Side-chain changes in a minibinder against a response regulatory domain-containing protein

A lysine set among leucines on one helix is the most distinctive residue of this site on the target, a response regulatory domain-containing protein.

Target sequence: MISIPDLRVILIDDNEVDLLLHEKLIAIQQISRTILAFNNANKALEFLSSNITLPRIPPTIILLDIQMPEMDGFEFLEAFDSYPAKIKSQCHVIMVSSSLDYSDISRTYANPMVVKLLKKPLLAKELTTAVADIFRDFS

Starting binder, 66 residues: SREEEIRELVEDFRRMFERHPDNPRELYERIRESLIQLFELLVGEEGGEEVFRRFEEEFYRRYFDR

A model of the two together, with the target as the first chain:
Amino acid sequence: MISIPDLRVILIDDNEVDLLLHEKLIAIQQISRTILAFNNANKALEFLSSNITLPRIPPTIILLDIQMPEMDGFEFLEAFDSYPAKIKSQCHVIMVSSSLDYSDISRTYANPMVVKLLKKPLLAKELTTAVADIFRDFS
Amino acid sequence: SREEEIRELVEDFRRMFERHPDNPRELYERIRESLIQLFELLVGEEGGEEVFRRFEEEFYRRYFDR
């Protein structure tokens, strides 16, 4: 697997079982050495906003659940869309859903930051393929 | 090590089941295939299946023995 040395993965999912499953899947496949888990979309936004103070923002994959209380995945994207380009340009979003709602599919691919929509439970091959697709164009 | 990763995986999920406020059987059935996948990634297909069956056997003794 091609290594991106400082790639970080941000997990945003209110379900602690899914957070654990996804963290293990990423770690065992050695996709990233930096995995940050947030069980609340607002806390993830706060973390990302603080990144403006970094001299360089590492390449980032955001694994974003759609259905969450208080702020769902699409509301997260709307809020994140207003963030500085310095932050957004390093972020690539993979949306995750337990069900394949065709309206969610349409909304997902309307956002240019979203690379892929994956169905739970996540399969190792599908996740690895999605990550590889993100960085194919940058090498 | 690979053995240490397996032990950590088993312990992490064991603690998750102990903290789950709802039906642990329903939770297990939801994640069973994901667990199999994780064990297979760690051990290889044949070895992962054996490790998973031992975990499943322990799980049933712990949560379904009335």

The binder lays two helices across the target helix bearing that lysine, K24, and reaches the target segment from K120 to K125. All structures and binding outcomes are computational predictions, and none has been measured. Each variant changes the binder and is compared with the parent sequence, the best design up to that point.

(1) S34P with Q37E is predicted to be unfavorable for binding. On binder helix 2, P34 extends the serine's contact with target L21 to P121 and L123. E37 trades a hydrogen bond to the backbone of target L122 for one to that of K125. Binder I31 loses target L21 and binder L41 loses target A124, which may outweigh the gains.

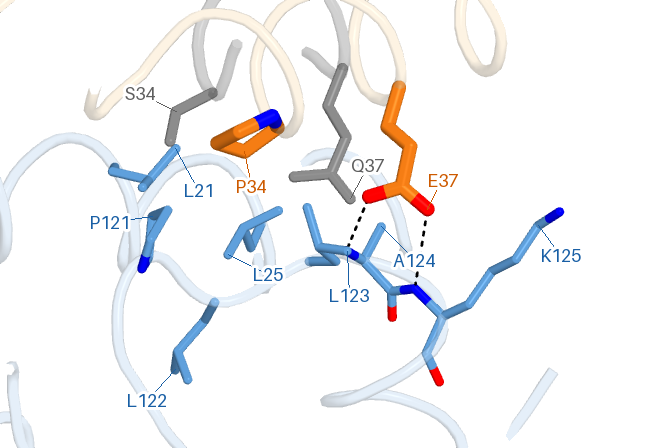
Q37E and S34P near target L21 and P121 to K125, with old side chains gray, new ones orange and target residues blue. The close-ups each come from a single predicted structure, whose polar contacts are dashed; the description keeps to bonds found in a majority of the models.

(2) The L38K and L41F changes hurt predicted binding severely, and no reliable bound arrangement emerges. In the parent sequence, L38 lies against target K24, L25 and I28, and L41 against target Q29 and A124. A charge in that largely nonpolar patch is a plausible cause, although the bulkier phenylalanine may contribute.

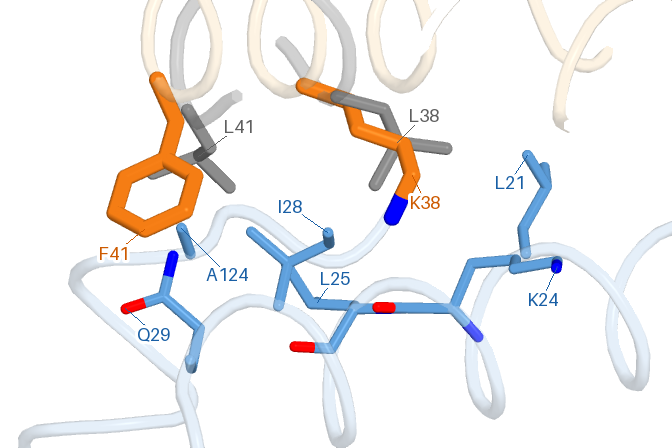
L38K and L41F with target K24, L25, I28, Q29 and A124.

(3) Given E8L and L42K, modelled binding drops. Binder E8, on helix 1, only grazes target K24, and leucine there makes no lasting contact. K42 still meets target I28, but a charged side chain is probably a poorer partner for isoleucine than leucine is.

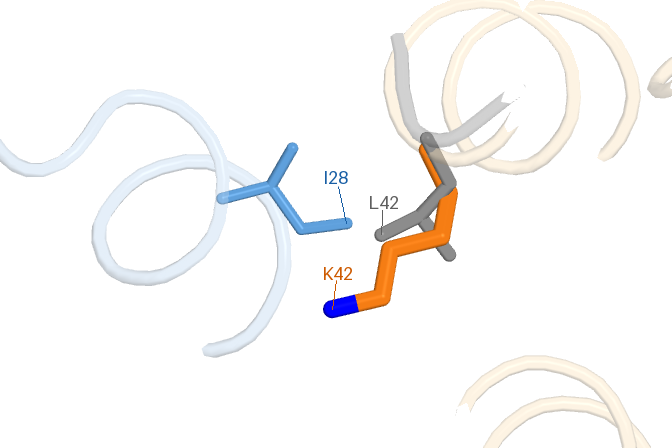
L42K beside target I28.

(4) With S34Q and L42W, computed target engagement is greatly reduced. Q34 keeps target L21 and adds P121, while W42 stays against target I28. The contacts do not explain the loss, though both replacements are larger and may crowd the interface.

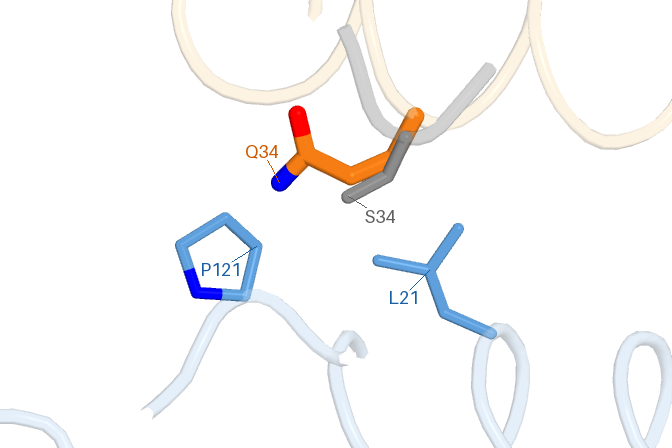
S34Q with target L21 and P121.

(5) Applied to the parent sequence, L27I, R30Y and Q37E are predicted to favor binding, and all three are carried forward. I27 retains target V17. Y30 replaces a salt bridge to target D18 with a hydrogen bond and also lies against target V17, K120 and P121. E37 keeps the backbone bond to target A124, while binder S34 takes over the one to target L122. The ring's broad contact is a likely contributor, but no change is isolated.

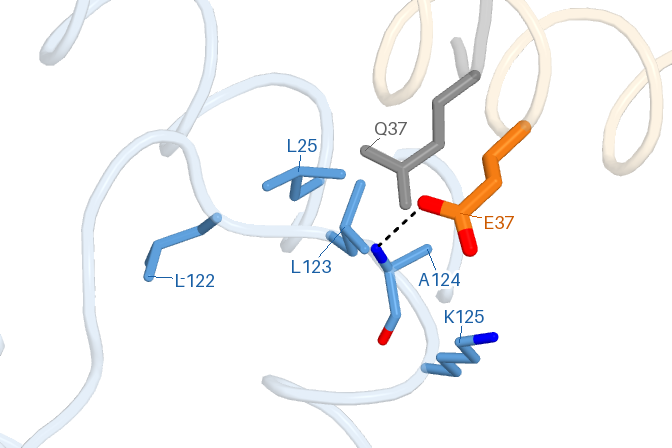
Q37E with target L25 and L122 to K125.

(6) Modelling places L9Q with R19A below the parent sequence. On helix 1, Q9 gains a hydrogen bond to target K24 but gives up the leucine's contact with target I28. A19 cannot form the arginine's salt bridge to target E16. Binder F13 also loses target L21, so lost nonpolar contact and lost charge pairing may both matter.

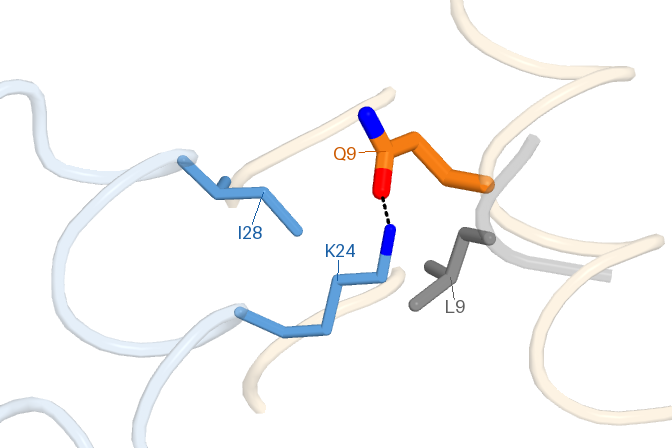
L9Q with target K24 and I28.

(7) R19K with L41T has no appreciable predicted effect, and the parent sequence stands. K19 preserves the salt bridge to target E16. T41 keeps the leucine's contacts with target I28 and Q29 and adds a hydrogen bond to Q29, suggesting that this position tolerates a small polar group.

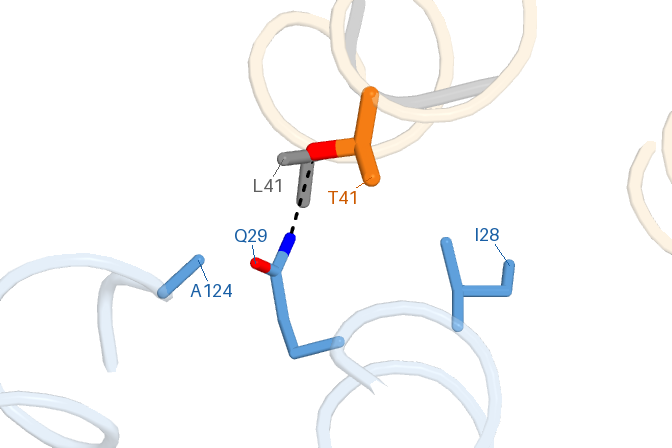
L41T with target I28, Q29 and A124.

(8) The I6L and S34P changes help predicted binding, and both enter the parent sequence. Binder position 6 has no stable target contact with either residue. P34 gives up the serine's bond to the target L122 backbone and fits its nonpolar ring against target L21, P121 and L123. The same proline appears in the less favorable variant 1, so its value may depend on neighbors such as binder Y30, or I6L may act indirectly.

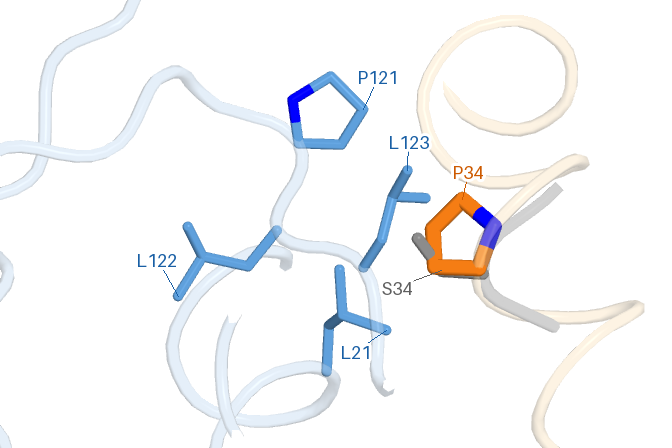
S34P with target L21, P121, L122 and L123.

(9) Given E8N, F13W and L42V, modelled binding stays level, and none is retained. N8, like the glutamate, only brushes target K24. W13 adds target V17 to the phenylalanine's contacts with L20 and L21, and V42 maintains target I28. Positions 13 and 42 appear to accept these nonpolar substitutes.

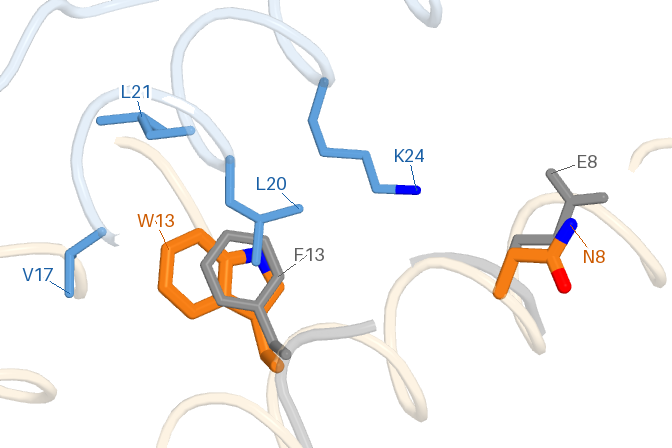
F13W and E8N with target V17, L20, L21 and K24.

(10) With F13R, H20Y and L38I, computed engagement is sharply reduced, and the binder has no dependable placement on the target. In the parent sequence, F13 covers target L20 and L21, the loop residue H20 hydrogen-bonds to target E16, and L38 meets target K24, L25 and I28. Arginine against leucines is the most obvious mismatch, but the other changes cannot be cleared.

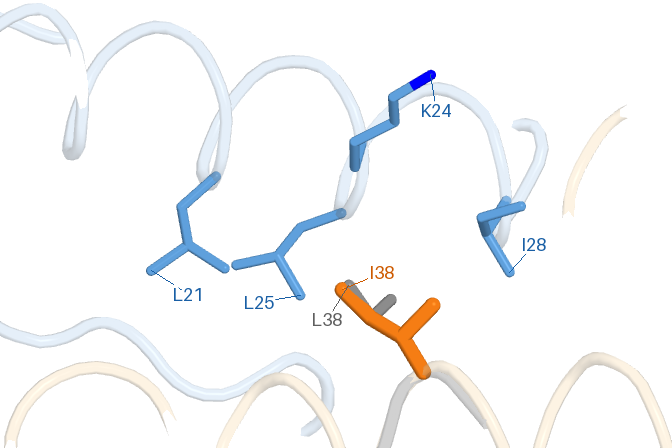
L38I with target L21, K24, L25 and I28.

(11) Applied to the parent sequence, E5I and L41P strongly disfavor binding in the model. Binder position 5 is marginal with either residue, just reaching target I28. P41 largely withdraws from target I28 and Q29, which the leucine contacts. Proline lacks a backbone amide hydrogen and may also distort this part of helix 2.

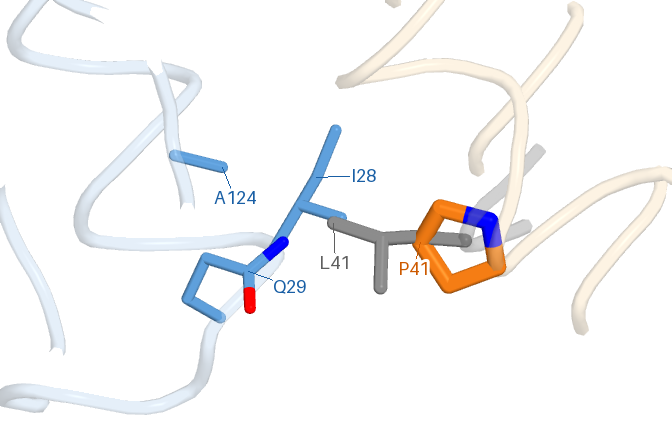
L41P with target I28, Q29 and A124.

(12) The prediction for D12K with E37L falls far below the parent sequence. K12 replaces the aspartate's salt bridge to target K24 with a nearby like charge, although binder E8 now pairs with that lysine. L37 cannot make the glutamate's hydrogen bonds to the backbone of target A124 and K125, and it scarcely reaches target L123. Either loss could account for the result.

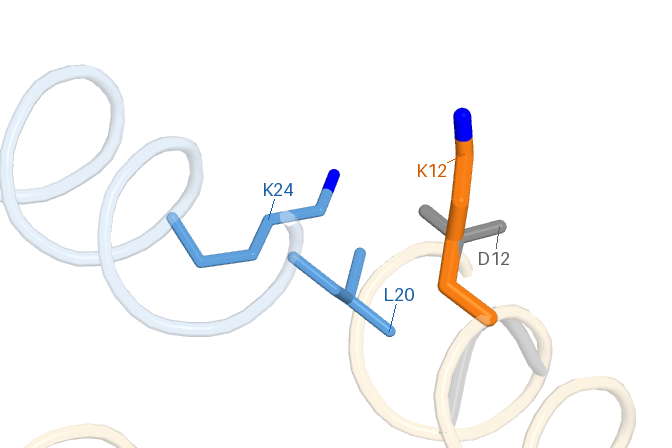
D12K with target L20 and K24.

(13) R19K, P34Y and L41M together are predicted to be highly unfavorable. K19, tolerated in variant 7, here has little contact with target E16, while M41 adds target A124. Y34 exchanges target L123 for L122, and binder Y30 loses target K120 and P121. The larger ring at position 34 may be displacing its neighbor.

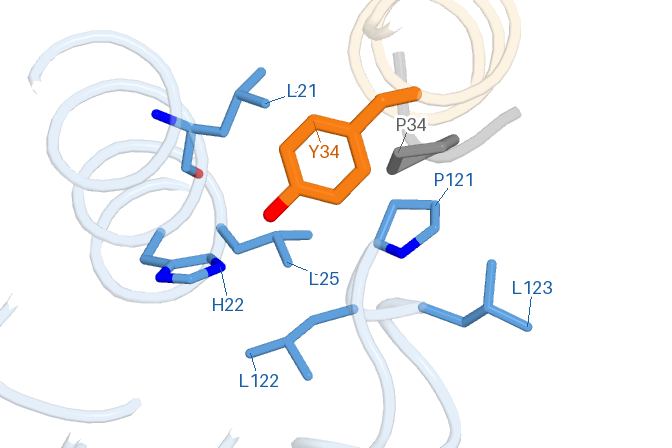
P34Y with target L21, H22, L25 and P121 to L123.

(14) The E33P and L42K changes hurt modelled binding. Binder E33 rests against target L123, a contact that proline nearly abolishes. K42 again sits by target I28. The result agrees with variant 3, although the lysine's effect cannot be separated from that of another proline in helix 2.

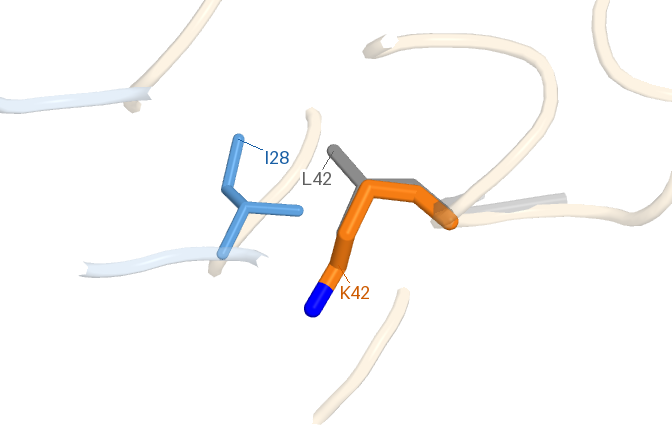
L42K next to target I28.

(15) Given P24A and L41I, predicted binding rises, and both are carried forward. Binder position 24 makes no persistent target contact before or after, though alanine generally suits a helix better. I41 keeps target I28 and Q29. Binder R2 gains a hydrogen bond to the target I28 backbone, while binder P34 loses target P121. A small shift in seating may underlie the gain, which the changed residues' own contacts do not explain.

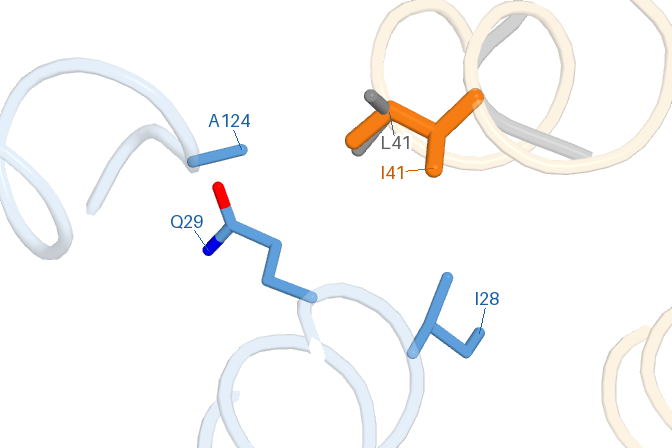
L41I with target I28, Q29 and A124.

(16) With R2D and L42K, computed engagement is reduced. D2 loses the arginine's hydrogen bond to the target I28 backbone, as expected of a short side chain that is not a donor. K42 remains against target I28, but binder I41 loses it. Both changes plausibly weaken this end of the interface.

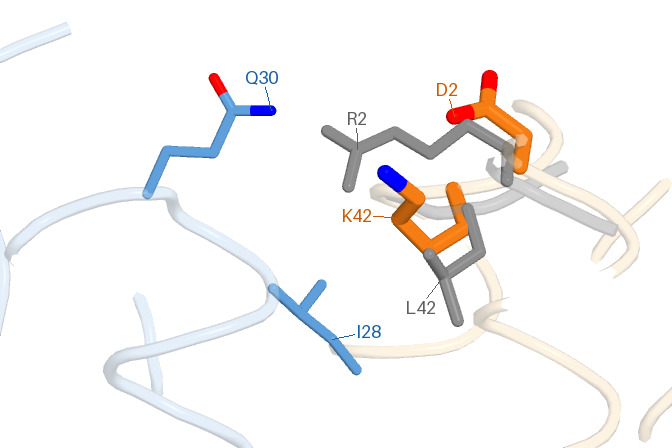
L42K and R2D with target I28 and Q30.

(17) Applied to the parent sequence, Y30H and P34Y are predicted to disfavor binding strongly. H30 keeps the hydrogen bond to target D18 and the contact with P121, but loses target V17 and K120. Y34 adds target P121 and L122, yet binder E33 loses target L123 and binder E37 loses its bond to the target K125 backbone. As in variant 13, tyrosine at position 34 may push its neighbors away.

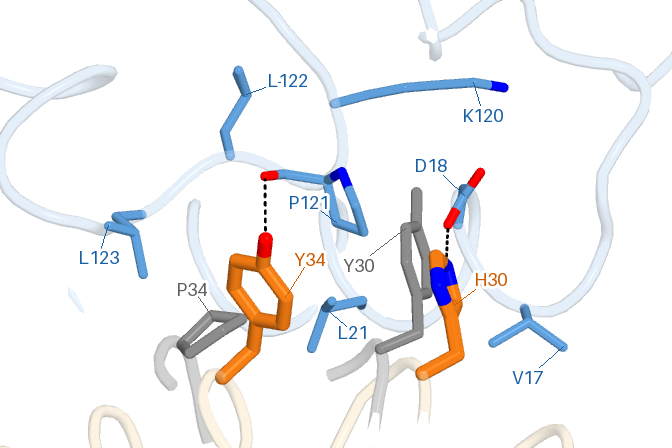
P34Y and Y30H with target V17, D18, L21 and K120 to L123.

The best design overall is variant 15, which carries I6L, P24A, L27I, R30Y, S34P, Q37E and L41I. Its predicted binding is far better than that of the starting binder, and its interface is modelled with confidence.

Final binder: SREEELRELVEDFRRMFERHPDNAREIYEYIREPLIELFEILVGEEGGEEVFRRFEEEFYRRYFDR

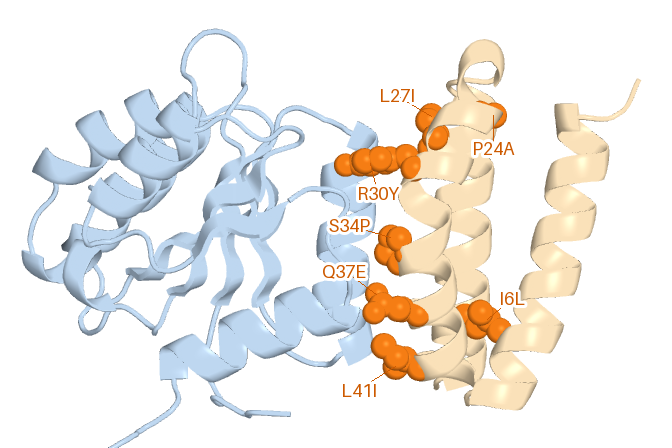
The final complex, with the target pale blue, the binder pale orange and side chains that differ from the start as orange spheres.

The predictions favor a nonpolar center over target V17, L20, L21, L25 and I28. The binder supplies it with an aromatic residue at position 13, leucine at 9 and 38, methionine at 16, isoleucine at 27 and a modest aliphatic residue at 42. Position 41 appears to suit a compact branched side chain, with isoleucine in the best design and threonine tolerated. Toward the target segment from K120 to K125, the favored combination is tyrosine at binder position 30, a small residue such as proline at 34 and a side chain at 37 that can hydrogen-bond to backbone.

Around that center, the predictions favor an acid at binder position 12 for target K24, a base at 19 for target E16 and a long hydrogen-bond donor at 2 for the target I28 backbone. They argue against positive charge at binder positions 12, 13, 38 and 42, large side chains at 34, and proline at 33 or 41. Because every variant combines changes, these single-position preferences remain inferences.